# Substitutions in an antibody Fv against a Helicobacter DUF7768 domain

The target is a DUF7768 domain-containing protein from Helicobacter, and the sequence shown may be a single domain of it.

Target sequence: MEEPKLICYVASPVKNILELENYTPKAWQRVMDMAESGCREVKERGYIPLSPVLLFAKVYCEEKQREEALKDGLALLAKCHCFYEVKSAYKSEGVAKEREVAIDLGLALLN

The binder is an antibody Fv, with residues numbered sequentially along each of its chains, VH and VL.

Starting design: VH: QVQLQQPGAELVKPGASVKLSCKASGYTFTSYFMHWVKQRPGRGLEWIGRIYPESGRTAYNEKFKSKATLQVDKPSSTAYMQLSSLTSEDSAVYYCARDGDRPLIPFEYWGQGTTLTVSS VL: QAVVTQESALTTSPGETVTLTCRSSTGAITADSRVNWVQEKPDHLFTGLIGGMSFRVPGVPARFSGSLIGDKAALTITGGQTEDEAIYFCALGYTRHWVFGGGTKLTVL

The two are predicted to dock like this:
């Protein structure tokens, strides 16, 4: 008898990488690579990864729909069981907000 | 190993405040939620609230929002609950309890409880 | 406010299987509900047993199992032992708070 896997929200920076690296195609690739790396780590620990970055990248326009994407991402976070923050040198206001909400919701914070 | 140490008893007068302690050892104090739970004889358990020691962020049962204040002291790995404006209804055993190592396992480790008596 | 209801007392015998239930006043307990079971033994000795619904806390004997039966959470003790005599509480997790049941006193004769 197998227990259902738990869902882990994967938080990673977007805007900070794009702004620091001038919105180049390589900056976008780094954004996607970080999100993917976080999802692989979470999956390897036995969780179902949920990355708003990977999920929303081709559906939401970063310039026009950033606030909508953040709001919808937080709604998804409220459905998750734990929270994983991808380690990076970038300071991300979005990731900091997501972490704050995860704590307020009582989600387990993975290291 | 994980231990949560609480004083055995406190005796206080009505109208006063008290600060109950829970000293943690055997794990990384800042990485786990700490919960507080009230038990009165024959009345089961009531969840009071929780605190995440790394940030100090809290959530409270609405019933206790004006009664209880949760705090931590990171250097001593100690969680505190202050109860204010004490009445006889506050006489109870109060426990601290730590979240488990895996998600969805709250209340894995418990202190032995502090018996609070509010008496004229 | 939600009320979580448990049997007040149950009696069993060594070797028998007993099932304790946990019901919410605000609706059915579902597979996605956060359900936890804790055991209280004499002198305020509390230990966690089950989290999530059915995930056994490491070190808890395999005779303890959690499940969903209809619209209730259940704790089943398969082949109960005399040391299982205790009070068992369920707790339901909501978005920002937890609600405990009144507890079930299990007597093993």
């Amino acid at each position: 008898m197998e227990e259902p896997k738990l869902i882990c929200y994967v938080a990673s920076p977007v805007k900070n990488i794009l702004e620091l690296e001038n919105y180049t195609p390589k900056a976008w690739q780094r954004v996607m690579d970080m999100a993917e790396s976080g999802c692989r780590e979470v999956k390897e620990r036995g969780y179902i990864p949920l990355s708003p970055v990977l999920l929303f990248a081709k559906v939401y326009c970063e310039e026009k729909q950033r606030e909508e994407a953040l709001k919808d991402g937080l709604a998804l976070l409220a459905k998750c069981h734990c929270f994983y923050e991808v380690k990076s040198a970038y300071k991300s206001e979005g990731v900091a907000k997501e972490r704050e909400v995860a704590i307020d919701l009582g989600l387990a914070l993975l290291n | 190993q994980v231990q949560l140490q609480q004083p055995g008893a406190e005796l206080v007068k009505p109208g006063a405040s008290v600060k109950l302690s829970c000293k943690a050892s055997g794990y990384t104090f800042t990485s786990y939620f700490m919960h507080w739970v009230k038990q009165r004889p024959g009345r089961g358990l009531e969840w009071i609230g929780r605190i995440y020691p790394e940030s100090g962020r809290t959530a409270y049962n609405e019933k206790f929002k004006s009664k209880a204040t949760l705090q931590v002291d990171k250097p001593s790995s100690t969680a505190y609950m202050q109860l204010s404006s004490l009445t006889s209804e506050d006489s109870a055993v109060y426990y601290c309890a730590r979240d488990g190592d895996r998600p969805l396992i709250p209340f894995e480790y418990w202190g032995q409880g502090t018996t609070l008596t509010v008496s004229s | 406010q939600a009320v979580v209801t448990q049997e007040s007392a149950l009696t069993t015998s060594p070797g028998e299987t007993v099932t304790l239930t946990c019901r919410s006043s605000t609706g059915a307990i579902t597979a996605d509900s956060r359900v936890n079971w804790v055991q209280e033994k004499p002198d305020h000795l509390f230990t966690g047993l089950i989290g999530g619904m059915s995930f056994r806390v490491p070190g808890v004997p395999a005779r303890f199992s959690g499940s969903l039966i209809g619209d209730k959470a259940a704790l089943t003790i398969t082949g109960g032992q005399t040391e299982d005599e205790a009070i068992y509480f369920c707790a339901l997790g909501y978005t920002r708070h937890w609600v405990f049941g009144g507890g079930t006193k299990l007597t093993v004769l």

The site includes a target helix bearing R99, E100, I103, D104 and L105, and the loop that follows it, G106 to L109. Alongside lie the strand residues L6 and C82 and the loop residues E3, Y47 and H81. In the starting design, CDR-H1 and CDR-H2 meet the helix and its loop, while CDR-H3 lies against the patch around target L6.

All structures and effects on binding described here are computed, not measured. Each trial modifies the best design so far, called the reference, and is compared with it.

## Trial 1: VH Y52R + VL R96Q

Carrying VH Y52R + VL R96Q, the binder is predicted to attach far less firmly. In the reference, Y52 of CDR-H2 packs against target I103 and L109, whereas R96 of CDR-L3 only grazes target D104 and L105. The variant has no reliable pose, so its contacts are unknown. Trading an aromatic ring for a positive charge beside hydrophobic residues is the likelier cause, but the two substitutions are not tested apart.

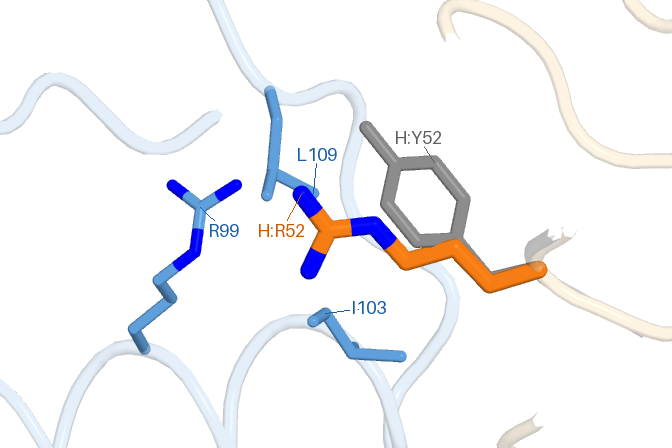
VH Y52R, laid onto the earlier design's pose, is shown near target R99, I103 and L109, with the old side chain gray, the new one orange and target residues blue. Only one of the repeated predictions is pictured each time, with dashes for its possible hydrogen bonds; the description keeps to bonds found in a majority of the models.

## Trial 2: VH S55R + VL S54I

The predicted binding outlook for VH S55R + VL S54I is strongly negative. Both serines are peripheral: VH S55 in CDR-H2 brushes target I103, and VL S54 in CDR-L2 brushes target E3. With the larger side chains, no dependable complex emerges. Crowding at either position is possible, though such light contacts do not explain so large a loss.

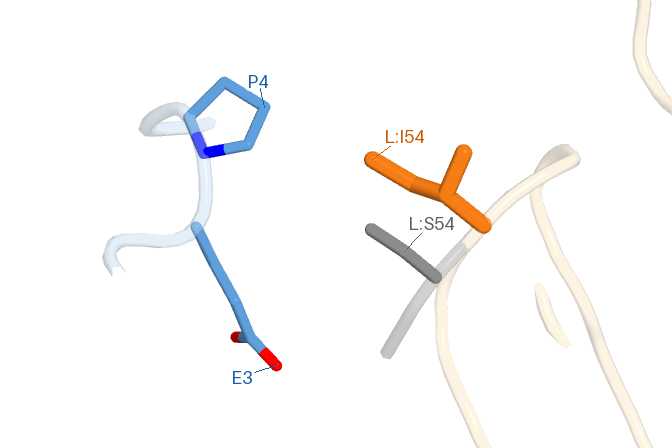
VL S54I is shown with target E3 and P4.

## Trial 3: VH R57H

Next to the reference, the VH R57H variant is predicted to bind far worse. R57 in CDR-H2 both rests against target I103 and forms a salt bridge with target D104. Histidine is shorter and mostly uncharged at neutral pH, so it probably cannot fill both roles. The variant's placement on the target is uncertain.

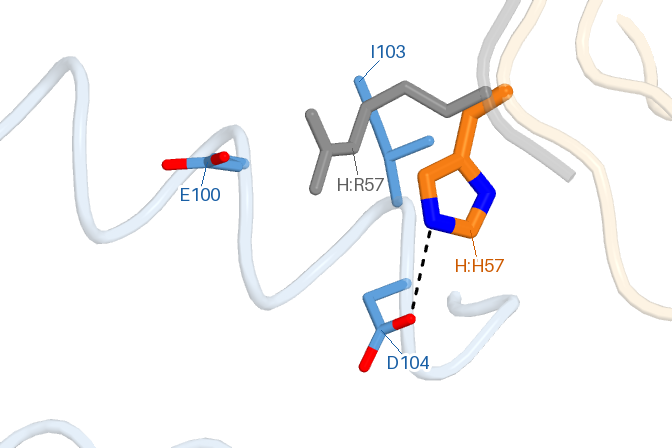
VH R57H is shown with target E100, I103 and D104.

## Trial 4: VH R57H + VH P103A

VH R57H + VH P103A is likely to be highly detrimental to binding. Besides the salt-bridging arginine, this removes a CDR-H3 proline that nestles against target L6, Y47, C82 and A108. Alanine offers less nonpolar surface and leaves the loop more flexible. No reliable pose results, but R57H does that alone, so the trial shows only that P103A fails to rescue it.

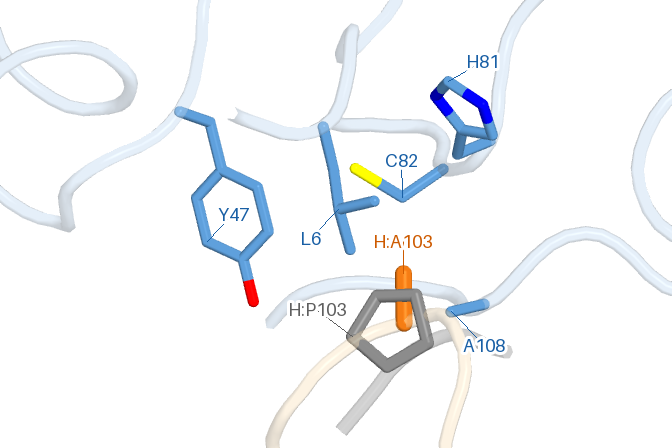
VH P103A is shown with target L6, Y47, H81, C82 and A108.

## Trial 5: VH L104Y

With VH L104Y, the binder is expected to hold the target much less firmly. L104 in CDR-H3 lies against target L6 and H81, and the tyrosine variant cannot be placed with confidence. A long, rigid ring ending in a hydroxyl may not fit the space that suits leucine.

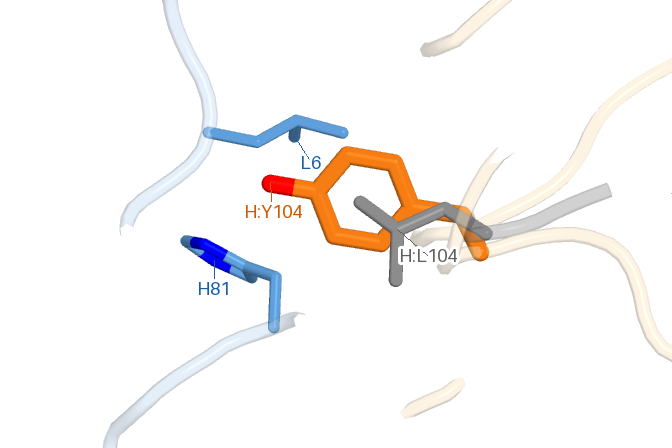
VH L104Y is shown with target L6 and H81.

## Trial 6: VH R50L

For VH R50L, the computed outlook is a steep loss of binding. R50 in CDR-H2 donates a hydrogen bond to the backbone of target D104, near the end of the helix. Carbonyls at a helix end often lack partners within the helix and welcome an outside donor. Leucine's side chain cannot provide one, which may be why the variant finds no convincing pose.

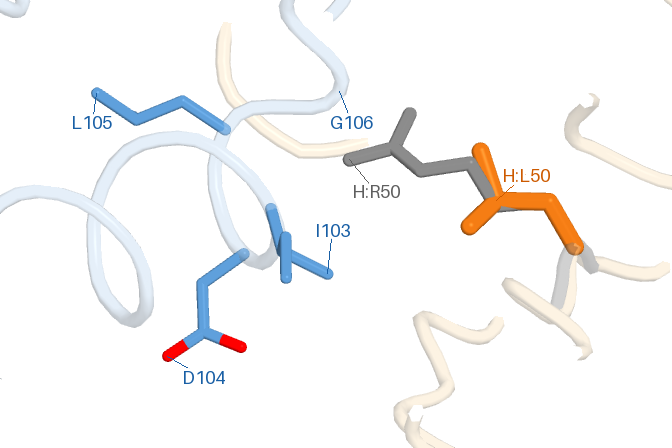
VH R50L, laid onto the earlier design's pose, is shown with target I103, D104, L105 and G106.

## Trial 7: VH P103N

The VH P103N variant is predicted to bind far worse than the reference. Here the CDR-H3 proline changes alone, and the model no longer settles on a binding mode. Asparagine would bring a polar amide to the largely nonpolar patch of target L6, Y47, C82 and A108, and would free the backbone from proline's ring. Either effect could account for the loss.

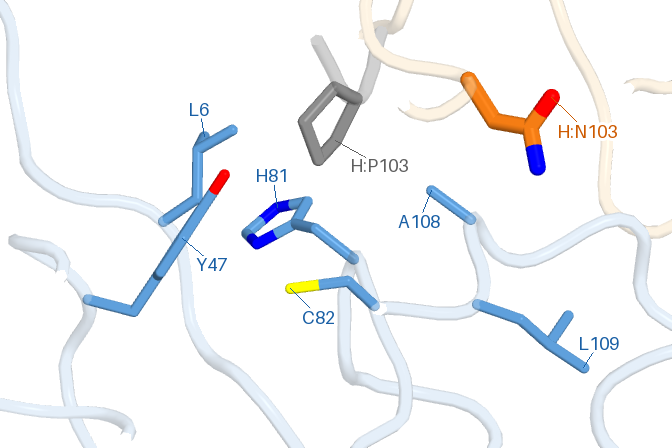
VH P103N, laid onto the earlier design's pose, is shown with target L6, Y47, H81, C82, A108 and L109.

## Trial 8: VH F33H

VH F33H is likely to benefit binding. F33 in CDR-H1 packs against target I103 and G106. Histidine keeps that packing and adds a hydrogen bond to the backbone of target L107. A flat ring with polar nitrogens appears well matched to a spot where a hydrophobic side chain adjoins exposed backbone. This variant becomes the reference.

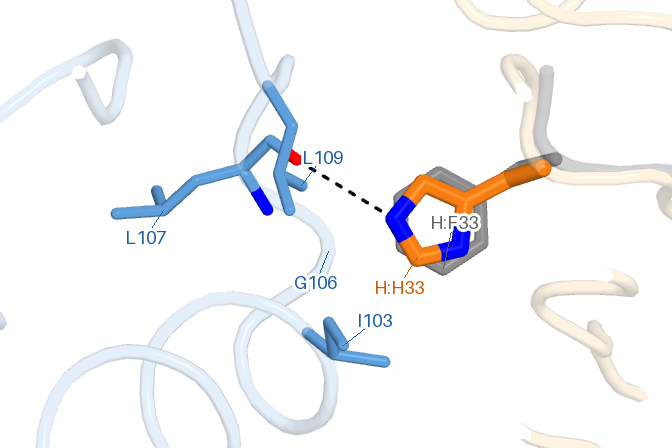
VH F33H is shown with target I103, G106, L107 and L109.

## Trial 9: VH R50T

Carrying VH R50T, the binder is predicted to attach far more weakly. In the current reference, R50 lies against target G106 as well as bonding to the backbone of target D104. Threonine can donate a hydrogen bond, yet like leucine it yields no trustworthy pose. Polarity alone thus seems insufficient, and the position probably needs arginine's reach, its charge or both.

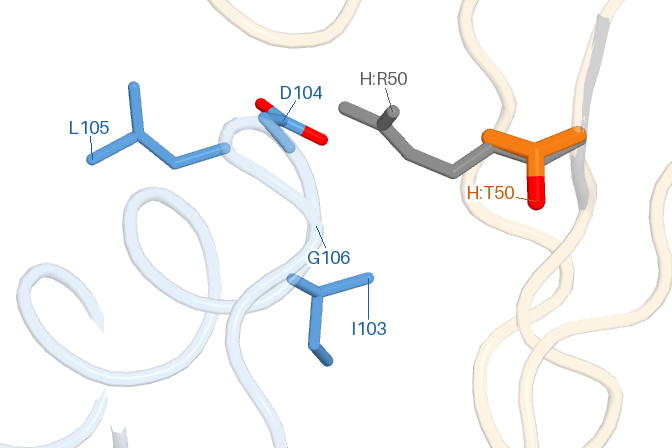
VH R50T, laid onto the earlier design's pose, is shown with target I103, D104, L105 and G106.

## Trial 10: VH D99S + VL F55I

The predicted binding outlook for VH D99S + VL F55I is positive. VH position 99, in CDR-H3, has no steady contact with the target as either residue. In CDR-L2, VL F55 rests on target E3 and hydrogen-bonds to it through its own backbone, whereas I55 packs against target L6 instead. A hydrogen bond from VL S54 to target E3 also disappears.

The new hydrophobic contact may outweigh bonds to a probably mobile chain end, or removing the aspartate's charge may help indirectly. Neither substitution can be credited alone, and both pass into the new reference.

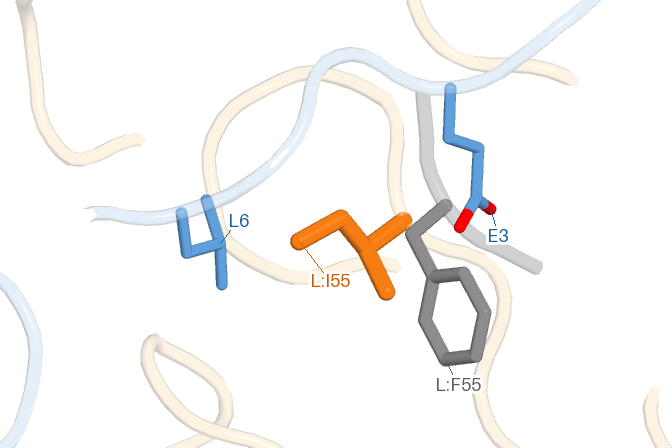
VL F55I is shown with target E3 and L6.

## Trial 11: VH L104V

Compared with the reference, the VH L104V variant is expected to bind far worse. Valine is hydrophobic but shorter than leucine and branched next to the backbone, so it may fall short of target L6 and H81. Its pose is unresolved. Since the larger tyrosine also fares badly, this CDR-H3 position appears to select for size and shape.

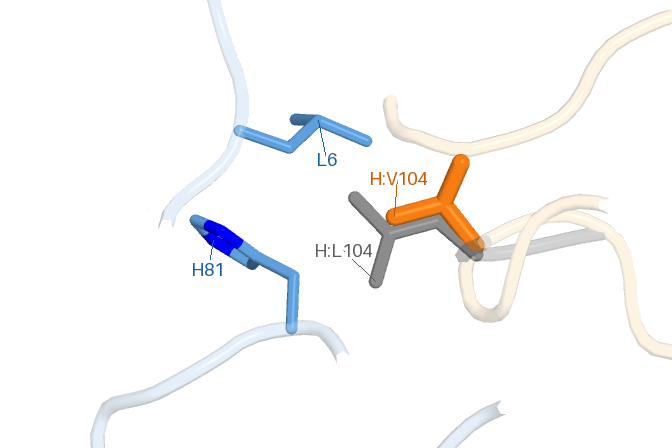
VH L104V is shown with target L6 and H81.

## Trial 12: VH H33F + VL T95S

VH H33F + VL T95S is likely to be detrimental to binding. The restored phenylalanine still packs against target I103 and G106, but the hydrogen bond to the backbone of target L107 is gone, as is the contact of VH R50 with target G106. VL position 95 in CDR-L3 just skims target L105 as either residue. Read alongside trial 8, this points to the loss of histidine, although T95S may contribute. The reference keeps VH H33 and VL T95.

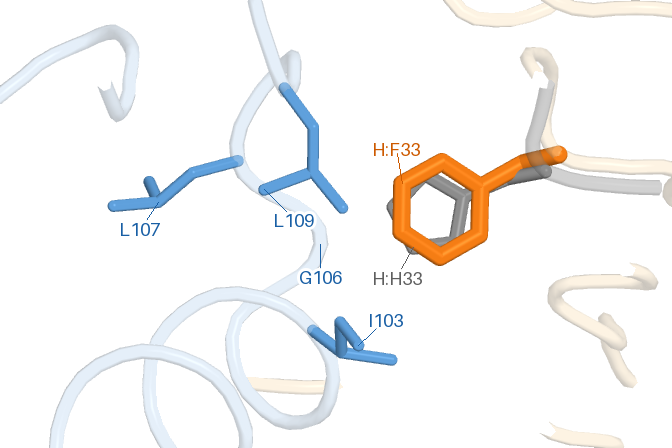
VH H33F is shown with target I103, G106, L107 and L109.

## Trial 13: VH P106S

With VH P106S, the binder is predicted to attach more firmly. Neither proline nor serine at this CDR-H3 position touches the target steadily, so direct contacts do not explain the gain. A freer backbone might let the loop present VH P103 and L104 more favorably. The substitution is carried into the reference.

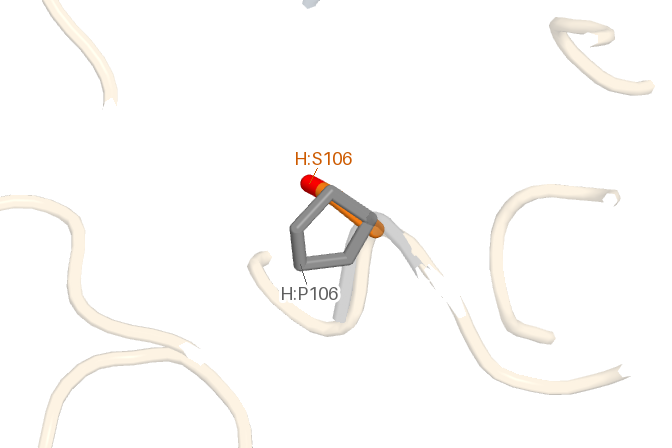
VH P106S is shown with no target residue close enough to be drawn.

## Trial 14: VL R34Y

For VL R34Y, the computed binding outlook is sharply negative. R34 in CDR-L1 hydrogen-bonds to the backbone of target L105, at the same helix end that VH R50 engages. Tyrosine has a donor hydroxyl but lacks arginine's flexibility and charge, and probably cannot reproduce the interaction. The variant has no well-defined pose.

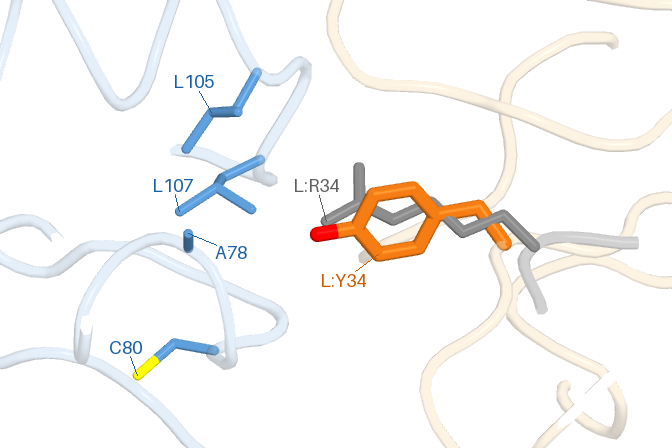
VL R34Y is shown with target A78, C80, L105 and L107.

## Trial 15: VL S33H + VL R56L

The VL S33H + VL R56L variant is predicted to bind about as well as the reference. Position 33 in CDR-L1 has no lasting target contact before or after, and position 56 in CDR-L2 only grazes target E3 as either arginine or leucine. Both seem tolerant, although opposing effects could cancel. Neither substitution is kept.

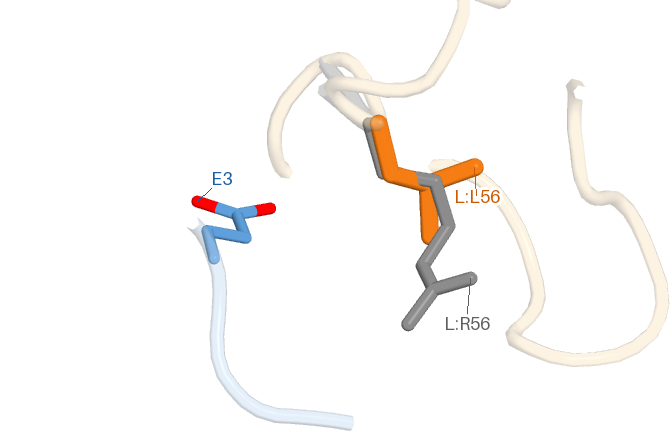
VL R56L is shown with target E3.

## The resulting design

The best design is the variant from trial 13, which differs from the start by VH F33H + VH D99S + VH P106S + VL F55I.

Final design: VH: QVQLQQPGAELVKPGASVKLSCKASGYTFTSYHMHWVKQRPGRGLEWIGRIYPESGRTAYNEKFKSKATLQVDKPSSTAYMQLSSLTSEDSAVYYCARSGDRPLISFEYWGQGTTLTVSS VL: QAVVTQESALTTSPGETVTLTCRSSTGAITADSRVNWVQEKPDHLFTGLIGGMSIRVPGVPARFSGSLIGDKAALTITGGQTEDEAIYFCALGYTRHWVFGGGTKLTVL

It is predicted to bind far better than the starting design, and its interface is modelled with confidence. In that model, VH R57 forms salt bridges with target E100 as well as D104, and VH R102 pairs with target E3. VH P103 also touches target H81, while VH L104 now packs against H81 alone.

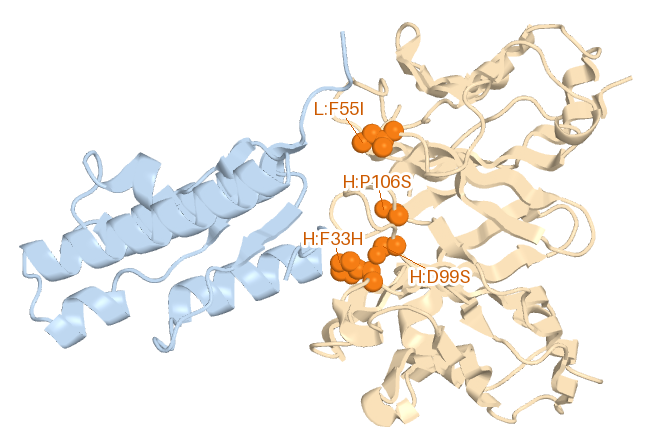
The whole final complex is shown with the target pale blue, the binder pale orange and the side chains that differ from the start as orange spheres.

## What this target wants from a binder

The predictions favor hydrogen-bond partners for the target backbone where the helix runs into its loop: arginine at VH 50 for D104, arginine at VL 34 for L105, and histidine at VH 33 for L107. Along the helix, they favor arginine at VH 57 for target E100 and D104. The final model also pairs VH E54 with target R99, though no trial tests this.

The nonpolar surfaces appear to need closely fitted side chains, namely proline at VH 103 and leucine at VH 104. Tyrosine at VH 52, against target I103 and L109, and isoleucine at VL 55, against target L6, are supported only by paired substitutions. Away from direct contact, serine is favored at VH 106, and serine at VH 99 accompanies a predicted gain.

The changes to avoid, on these predictions, are replacing the arginines at VH 50, VH 57 or VL 34, making VH 103 polar, enlarging or shortening VH 104, and giving up the hydrogen bond from VH 33.